# Side-chain replacements in a nanobody modelled against ParE

The binder covered a surface of the plasmid stabilization system protein ParE, from Balneolaceae, formed by the N-terminal strand and neighboring helices. All structures and binding effects described here were computed, and none was measured.

Target: MSNLAFELDDAAEAEFYDIIEYYKQFDKELSLDFVKEFDDAVQRLMKFPKAGHPYLHQTQRIFLNRFPYAIVYKLYRDELIVVFAIMHMRRKPDYWEKRLNP

Starting nanobody: QVQLQESGGGLVQAGGSLRLSCAASGNTDSIKAMGWYRQAPGKEREFVAGIINIGITNYADSVKGRFTISRDNAKNTVYLQMNSLKPEDTAVYYCAVRVRGSNLREEYIDYWGQGTQVTVSS

This is the structural model for those sequences.
């Protein structure tokens, strides 16, 4: 019954395109695999928004399987999911913090 | 600042297919998400399908597996391929656009099309 809305932070959108360009330089098929896995992860996130691992600043994250990235998100009032980062696992844990308060 | 023109509606028998198009014009570089709503007589308008700039799609449960949304970014046009149509799909279909974010909940929609009628006969 409850329909969750989804929003992608502008900086996270930029990260998505940067990751695609990174993988495309090696293999176009690999970049398509990333897109597919990212899409699948977002769909699971929307279905089970509370199942993500607790993370910094009252966010949660879920991990991609084949790619070294996590989706950092926050659920607002059981109505809206905002993805704040598509975070490479080697990045500083809270580099995206300022996106919470634009 | 964004104008929307739907096309592709019509009369079709149950089990048939239709493809709706929604062409956006004006300040189209600002578009963050596009989608489709529908309203049957005597019912509230309901979400059908949406697509955001990076290609993530979302569908109402009632149309999953039968409808496919896609977007041609070069033409700023979103399409809704409707297969296996049922009489309950009969409605006016509205194109919806967001420019301020990717959230396609009805109360956040920035621009609406005029609607195109889809009628599915039994």
């Amino acid at each position: 019954m409850s329909n969750l809305a989804f929003e992608l932070d502008d900086a996270a959108e930029a990260e998505f395109y940067d990751i695609i360009e990174y993988y495309k330089q090696f293999d176009k098929e690999l970049s398509l695999d990333f897109v597919k896995e990212f899409d699948d992860a977002v769909q699971r996130l929307m279905k089970f928004p509370k199942a993500g691992h607790p993370y910094l600043h009252q966010t949660q994250r879920i991990f991609l399987n084949r790619f070294p990235y996590a989706i950092v998100y926050k659920l607002y009032r059981d109505e809206l999911i905002v993805v704040f980062a598509i975070m490479h696992m080697r990045r500083k844990p809270d580099y995206w913090e300022k996106r919470l308060n634009p | 600042q964004v104008q929307l023109q739907e096309s592709g509606g019509g009369l079709v028998q149950a089990g048939g297919s239709l493809r709706l198009s929604c062409a956006a014009s004006g300040n189209t570089d600002s578009i963050k998400a596009m989608g489709w709503y529908r309203q049957a007589p005597g019912k509230e308008r309901e979400f059908v399908a949406g697509i955001i700039n990076i290609g993530i799609t979302n569908y109402a449960d009632s149309v999953k597996g039968r409808f496919t949304i896609s977007r041609d970014n070069a033409k700023n046009t979103v399409y809704l391929q409707m297969n296996s149509l049922k009489p309950e799909d009969t409605a006016v279909y509205y194109c919806a656009v967001r420019v301020r974010g990717s959230n396609l909940r009805e109360e956040y929609i920035d621009y609406w099309g005029q609607g195109t009628q889809v009628t599915v006969s039994s």

Numbering is sequential along each chain and follows no antibody scheme. In the starting model, CDR2 residues I52, I54 and I56 lay against a largely hydrophobic target patch comprising F6, L8, F16, Y17, F38 and V42. CDR1 reached the target's acidic D10 and E13, and CDR3 ran beside its strand. Each step was made on, and compared with, the best design so far, called the incumbent.

Step 1. The CDR3 replacement S102A was strongly disfavored by the calculation. S102 had hydrogen-bonded to the backbone of target L8, and the variant could not be placed reliably on the target. Alanine lacks the hydroxyl, which suggests that this bond helped anchor the loop.

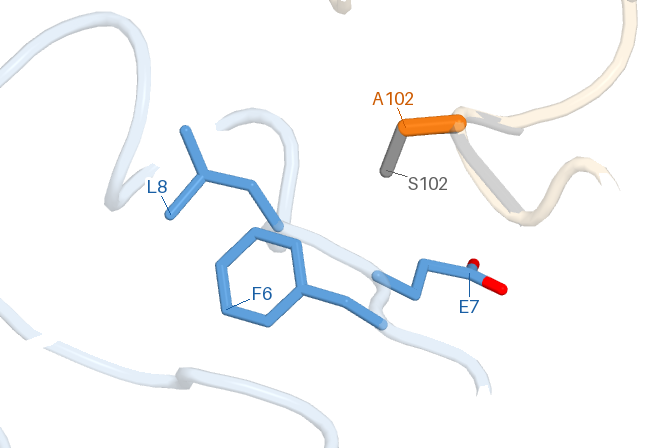
S102A laid onto the earlier pose near target F6, E7 and L8, with the old side chain gray, the new one orange and target residues blue. The close-ups each come from a single predicted structure, whose polar contacts are dashed; the text follows the consensus of the predictions, so the two can differ.

Step 2. T57V in CDR2, with N103I and R105K in CDR3, was expected to hurt considerably. T57 had made a backbone hydrogen bond to target Q43, N103 had grazed the target's strand and L80, and R105 had rested on target A5. No dependable pose emerged, and the loss could not be assigned to one replacement.

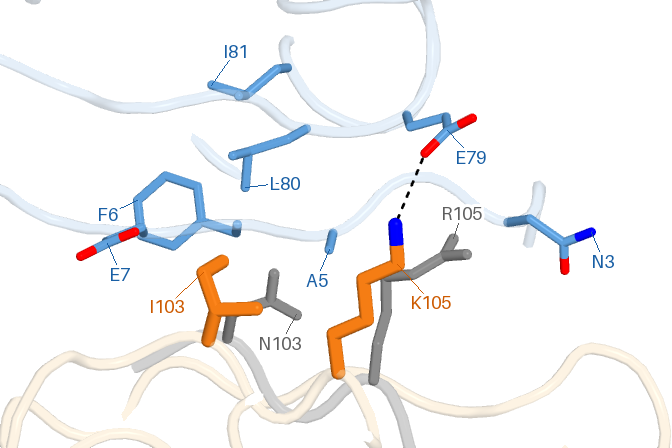
N103I and R105K near target A5, F6, E7, E79 and L80.

Step 3. The calculation strongly disfavored I52L, N53L and I54G together, all in CDR2. I52 had contacted target F6, N53 had brushed target E13 and Y17, and I54 had nestled against target L8, E13, F16 and Y17. The variant's placement was uncertain. Removing the I54 side chain plausibly left a hydrophobic cavity, although that change was not isolated.

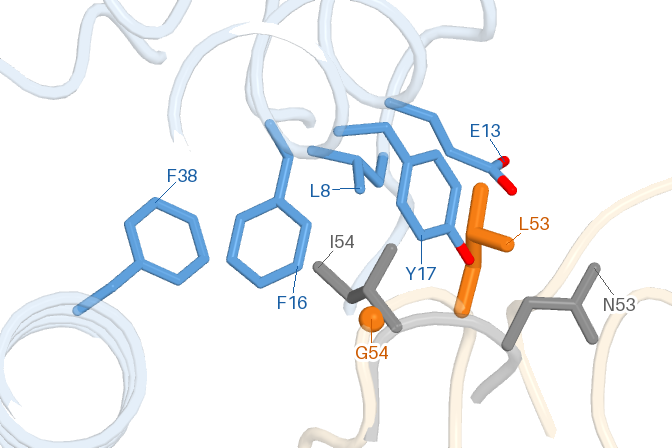
I54G and N53L laid onto the earlier pose near target L8, E13, F16 and Y17.

Step 4. N53S, T57A and N103H were jointly expected to hurt, though less severely than the preceding replacements. Both asparagines had been marginal contacts, and T57 had bonded to target Q43 through its backbone, which alanine retains. The old contacts offered no clear explanation, and the new pose was unreliable.

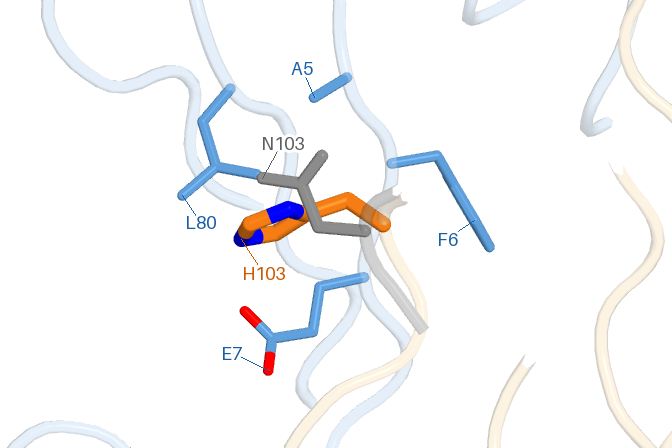
N103H near target A5, F6, E7 and L80.

Step 5. N53G alone was strongly disfavored. N53 had made only slight contact with target E13 and Y17, yet the variant had no well-defined pose. Glycine may have loosened the loop carrying the neighboring isoleucines.

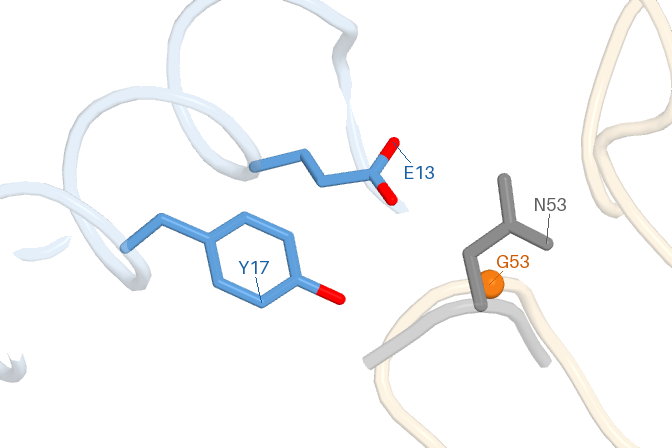
N53G near target E13 and Y17.

Step 6. R105K alone was essentially neutral, and the incumbent stayed. Lysine kept the contact with target A5 and added a salt bridge to target E79, while binder D61 came against target S2. These additions brought no predicted benefit, but the result suggested that the other replacements accounted for the loss in step 2.

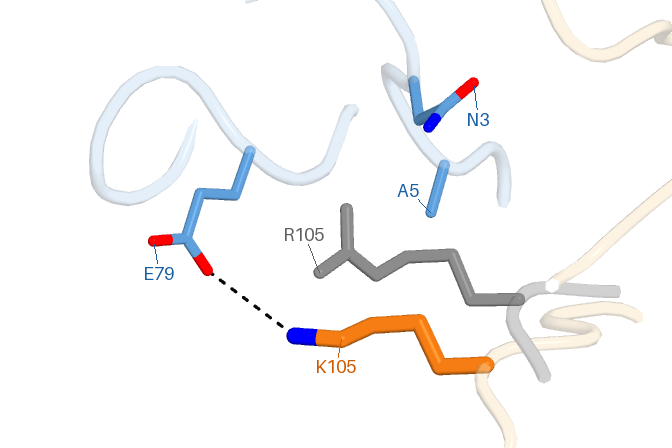
R105K near target N3, A5 and E79.

Step 7. N103F was expected to hurt greatly. Asparagine had sat lightly against target A5, F6, E7 and L80, and the phenylalanine variant could not be positioned with confidence. A large nonpolar ring may fit poorly beside the strand and its charged E7.

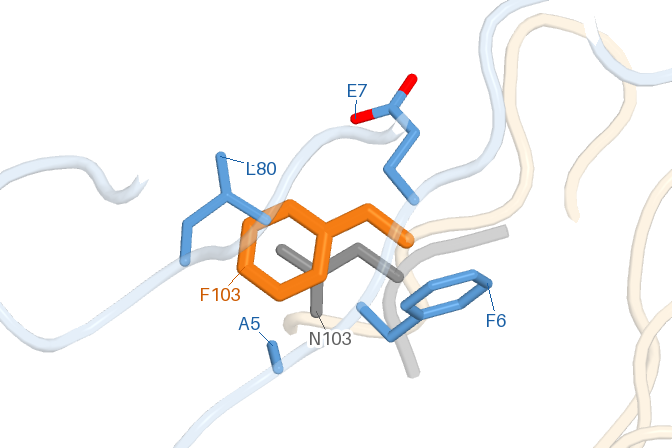
N103F near target A5, F6, E7 and L80.

Step 8. The combination of N53G, T57I and S102L was strongly disfavored by the calculation. It yielded no trustworthy pose. It removed the hydroxyl that bonded to target L8 and included a glycine already unfavorable alone, so it said little about T57I.

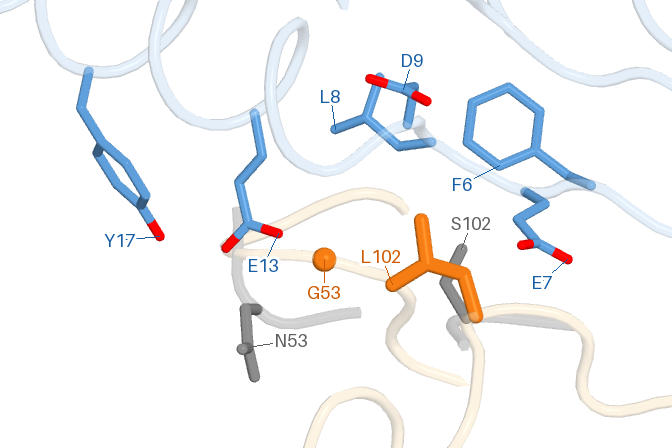
S102L and N53G laid onto the earlier pose near target E7, L8, E13 and Y17.

Step 9. A large penalty was predicted for K32T in CDR1. K32 had formed salt bridges with target D10 and E13, and the variant's position was unresolved. Threonine, short and uncharged, probably could neither reach nor offset these acids.

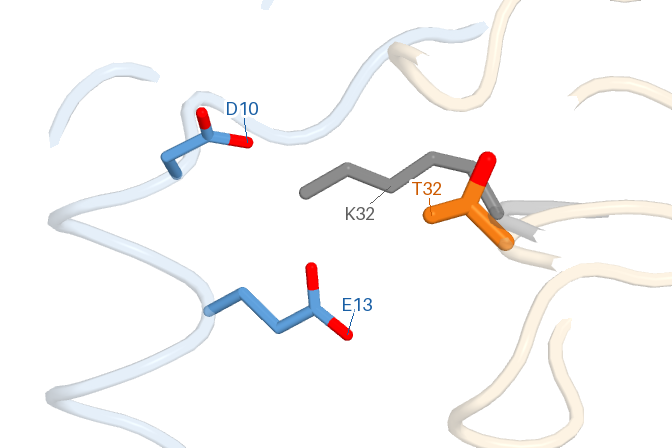
K32T near target D10 and E13.

Step 10. R105Y was favored by the calculation and became the incumbent. Tyrosine preserved the contact with target A5, and both leaned on and hydrogen-bonded to target E79. Elsewhere, binder N103 gained hydrogen bonds to target E7, and binder I56 reached target D39. The ring may have seated CDR3 better than either flexible, positively charged side chain.

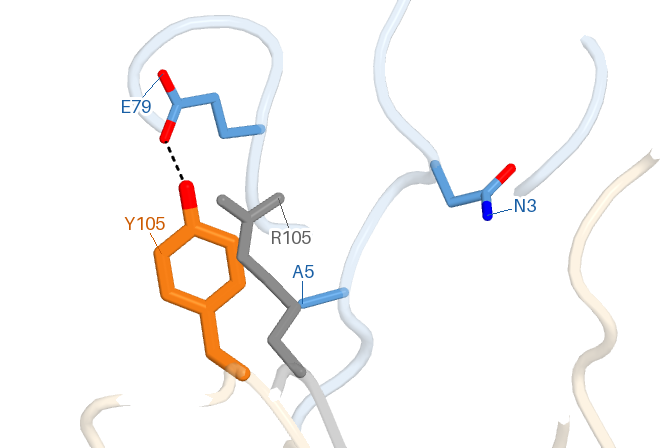
R105Y near target N3, A5 and E79.

Step 11. S30N in CDR1 was expected to help and was carried forward with Y105. Neither serine nor asparagine touched the target consistently, but the pose shifted. Binder K32 met target E7, binder R100 formed a salt bridge with it, and binder F47 reached target N3. Lost were the contacts of binder I52 with target L8, I56 with target D39, and N58 with the target's L4 backbone. Any benefit appeared indirect and was not explained by contacts at position 30.

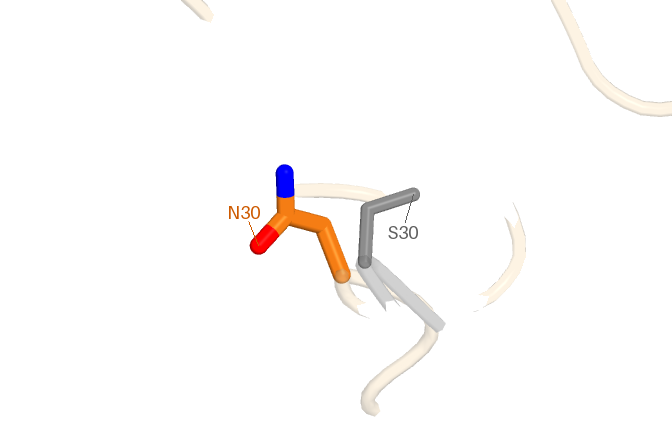
S30N, with the old binder laid onto the new pose and no target residue close enough to draw.

Step 12. The calculation strongly favored D29S, N53R and Y105L together, and this variant became the incumbent. Position 29, in CDR1, had no stable target contact before or after. R53 formed a salt bridge with target E13, which asparagine had only skimmed. In the preceding pose, Y105 had lain against target E7, Y76, V82 and F84 and bonded to target D9 and R77, whereas L105 settled on target A5 and L80.

The pose moved again. Binder I52 regained target L8, I56 contacted target F6, and N58 recovered its bond to the target's L4 backbone. Binder K32 left target E7, and R100 lost its salt bridges to target E7 and D10. Charge pairing and a better hydrophobic fit were both plausible contributors, but no replacement could be credited alone.

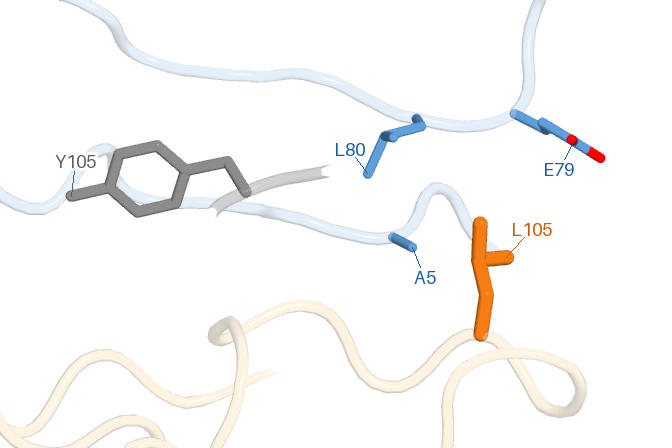
Y105L near target A5, E79 and L80, with the old binder laid onto the new pose.

Step 13. R53E was expected to hurt severely. It exchanged the positive partner of target E13 for another acid, and no reliable pose remained. Repulsion probably compounded the loss of the salt bridge.

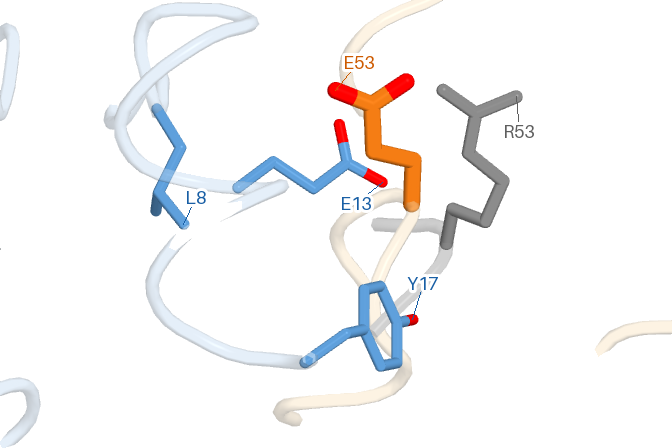
R53E near target L8, E13 and Y17.

Step 14. S102Y was strongly disfavored. Tyrosine kept the backbone hydrogen bond to target E7, pressed against target E7, L8 and E13, and hydrogen-bonded to E13, but it lost serine's bond to the L8 backbone. Binder N103 traded a bond to target E7 for backbone pairing with target F6, while I52 lost target L8 and D61 lost target N3. Together with step 1, this suggested a need for a small side chain with a hydroxyl close to the strand.

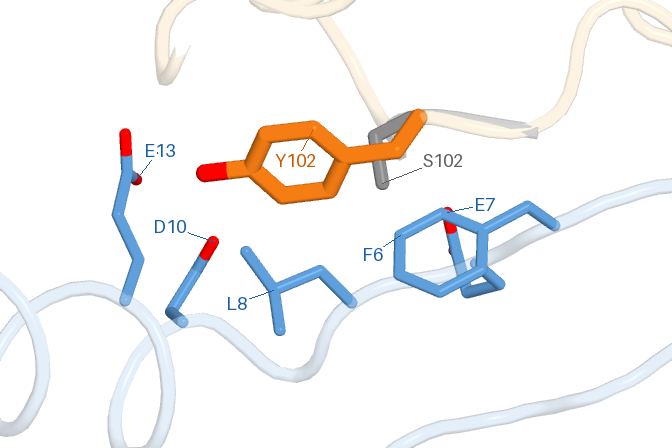
S102Y near target E7, L8 and E13.

Step 15. For I54K, the calculation indicated a large loss. Isoleucine had fitted against target L8, E13, F16 and Y17, and the lysine variant lacked a credible pose. Despite the nearby acid, this site probably could not accommodate a charge among its hydrophobic side chains.

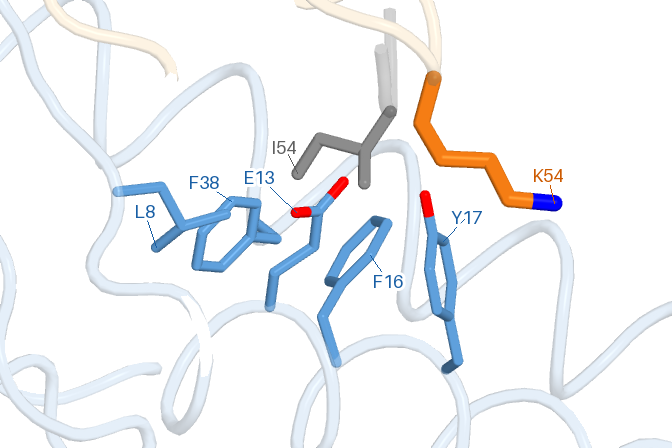
I54K near target L8, E13, F16 and Y17.

Step 16. Y59L in CDR2 made no appreciable predicted difference and was not adopted. Both side chains only brushed target N3, consistent with a peripheral position.

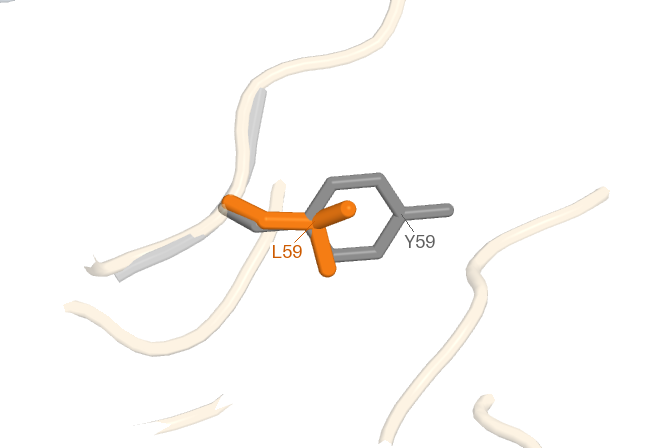
Y59L, with no target residue close enough to draw.

Step 17. R53H was strongly disfavored by the calculation. Histidine still touched and hydrogen-bonded to target E13, but the salt bridge disappeared. Because histidine is shorter and mostly neutral, arginine's charge and reach appeared important in this pose.

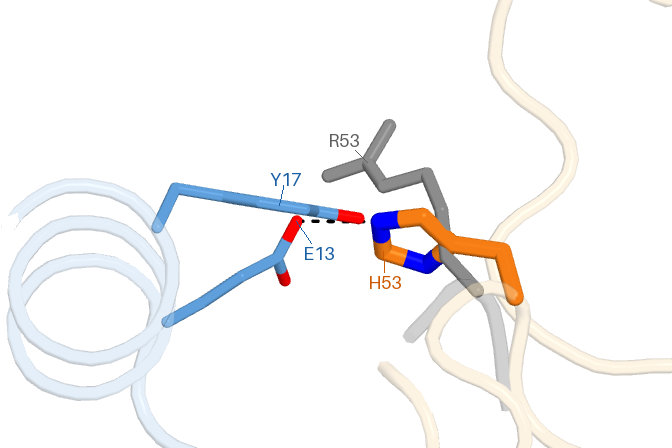
R53H near target E13 and Y17.

The best design was that of step 12, which differed from the start by D29S, S30N, N53R and R105L. Its interface was modelled with confidence, and its predicted binding was far better than that of the starting nanobody.

Final nanobody: QVQLQESGGGLVQAGGSLRLSCAASGNTSNIKAMGWYRQAPGKEREFVAGIIRIGITNYADSVKGRFTISRDNAKNTVYLQMNSLKPEDTAVYYCAVRVRGSNLLEEYIDYWGQGTQVTVSS

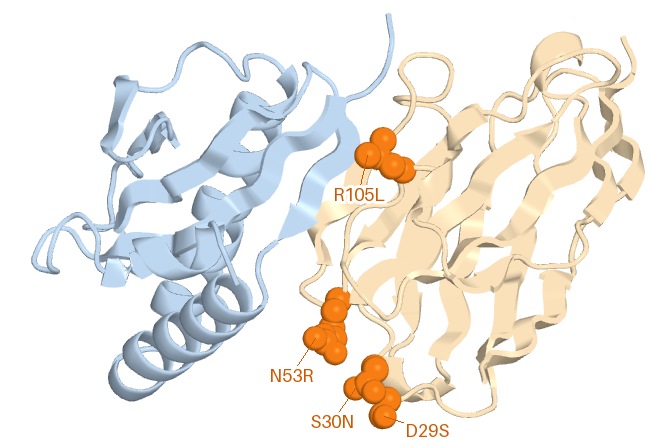
The final complex, with the target pale blue, the binder pale orange and side chains that differ from the start as orange spheres.

The predictions favored a hydrophobic CDR2 core, with binder I52, I54 and I56 covering target F6, L8, F16, Y17, F38 and V42. Beside it, they favored long, positively charged side chains, with binder K32 paired to target D10 and R53 to target E13. Along the target's strand, they favored small polar residues, with binder S102 bonding to target E7 and L8, and N103 to E7. Binder T57, N58 and D61 added hydrogen bonds to target Q43, L4 and N3, respectively. Position 105 needed no charge: tyrosine was favored over arginine, and the best design placed leucine on target A5 and L80. Binder E107 remained close to the like-charged target E79, a possible weakness that went untested.

The calculation argued against threonine at binder position 32, against glycine, glutamate or histidine at 53, and against lysine at 54. It also disfavored removing the hydroxyl at 102 and placing a bulky aromatic ring at 102 or 103.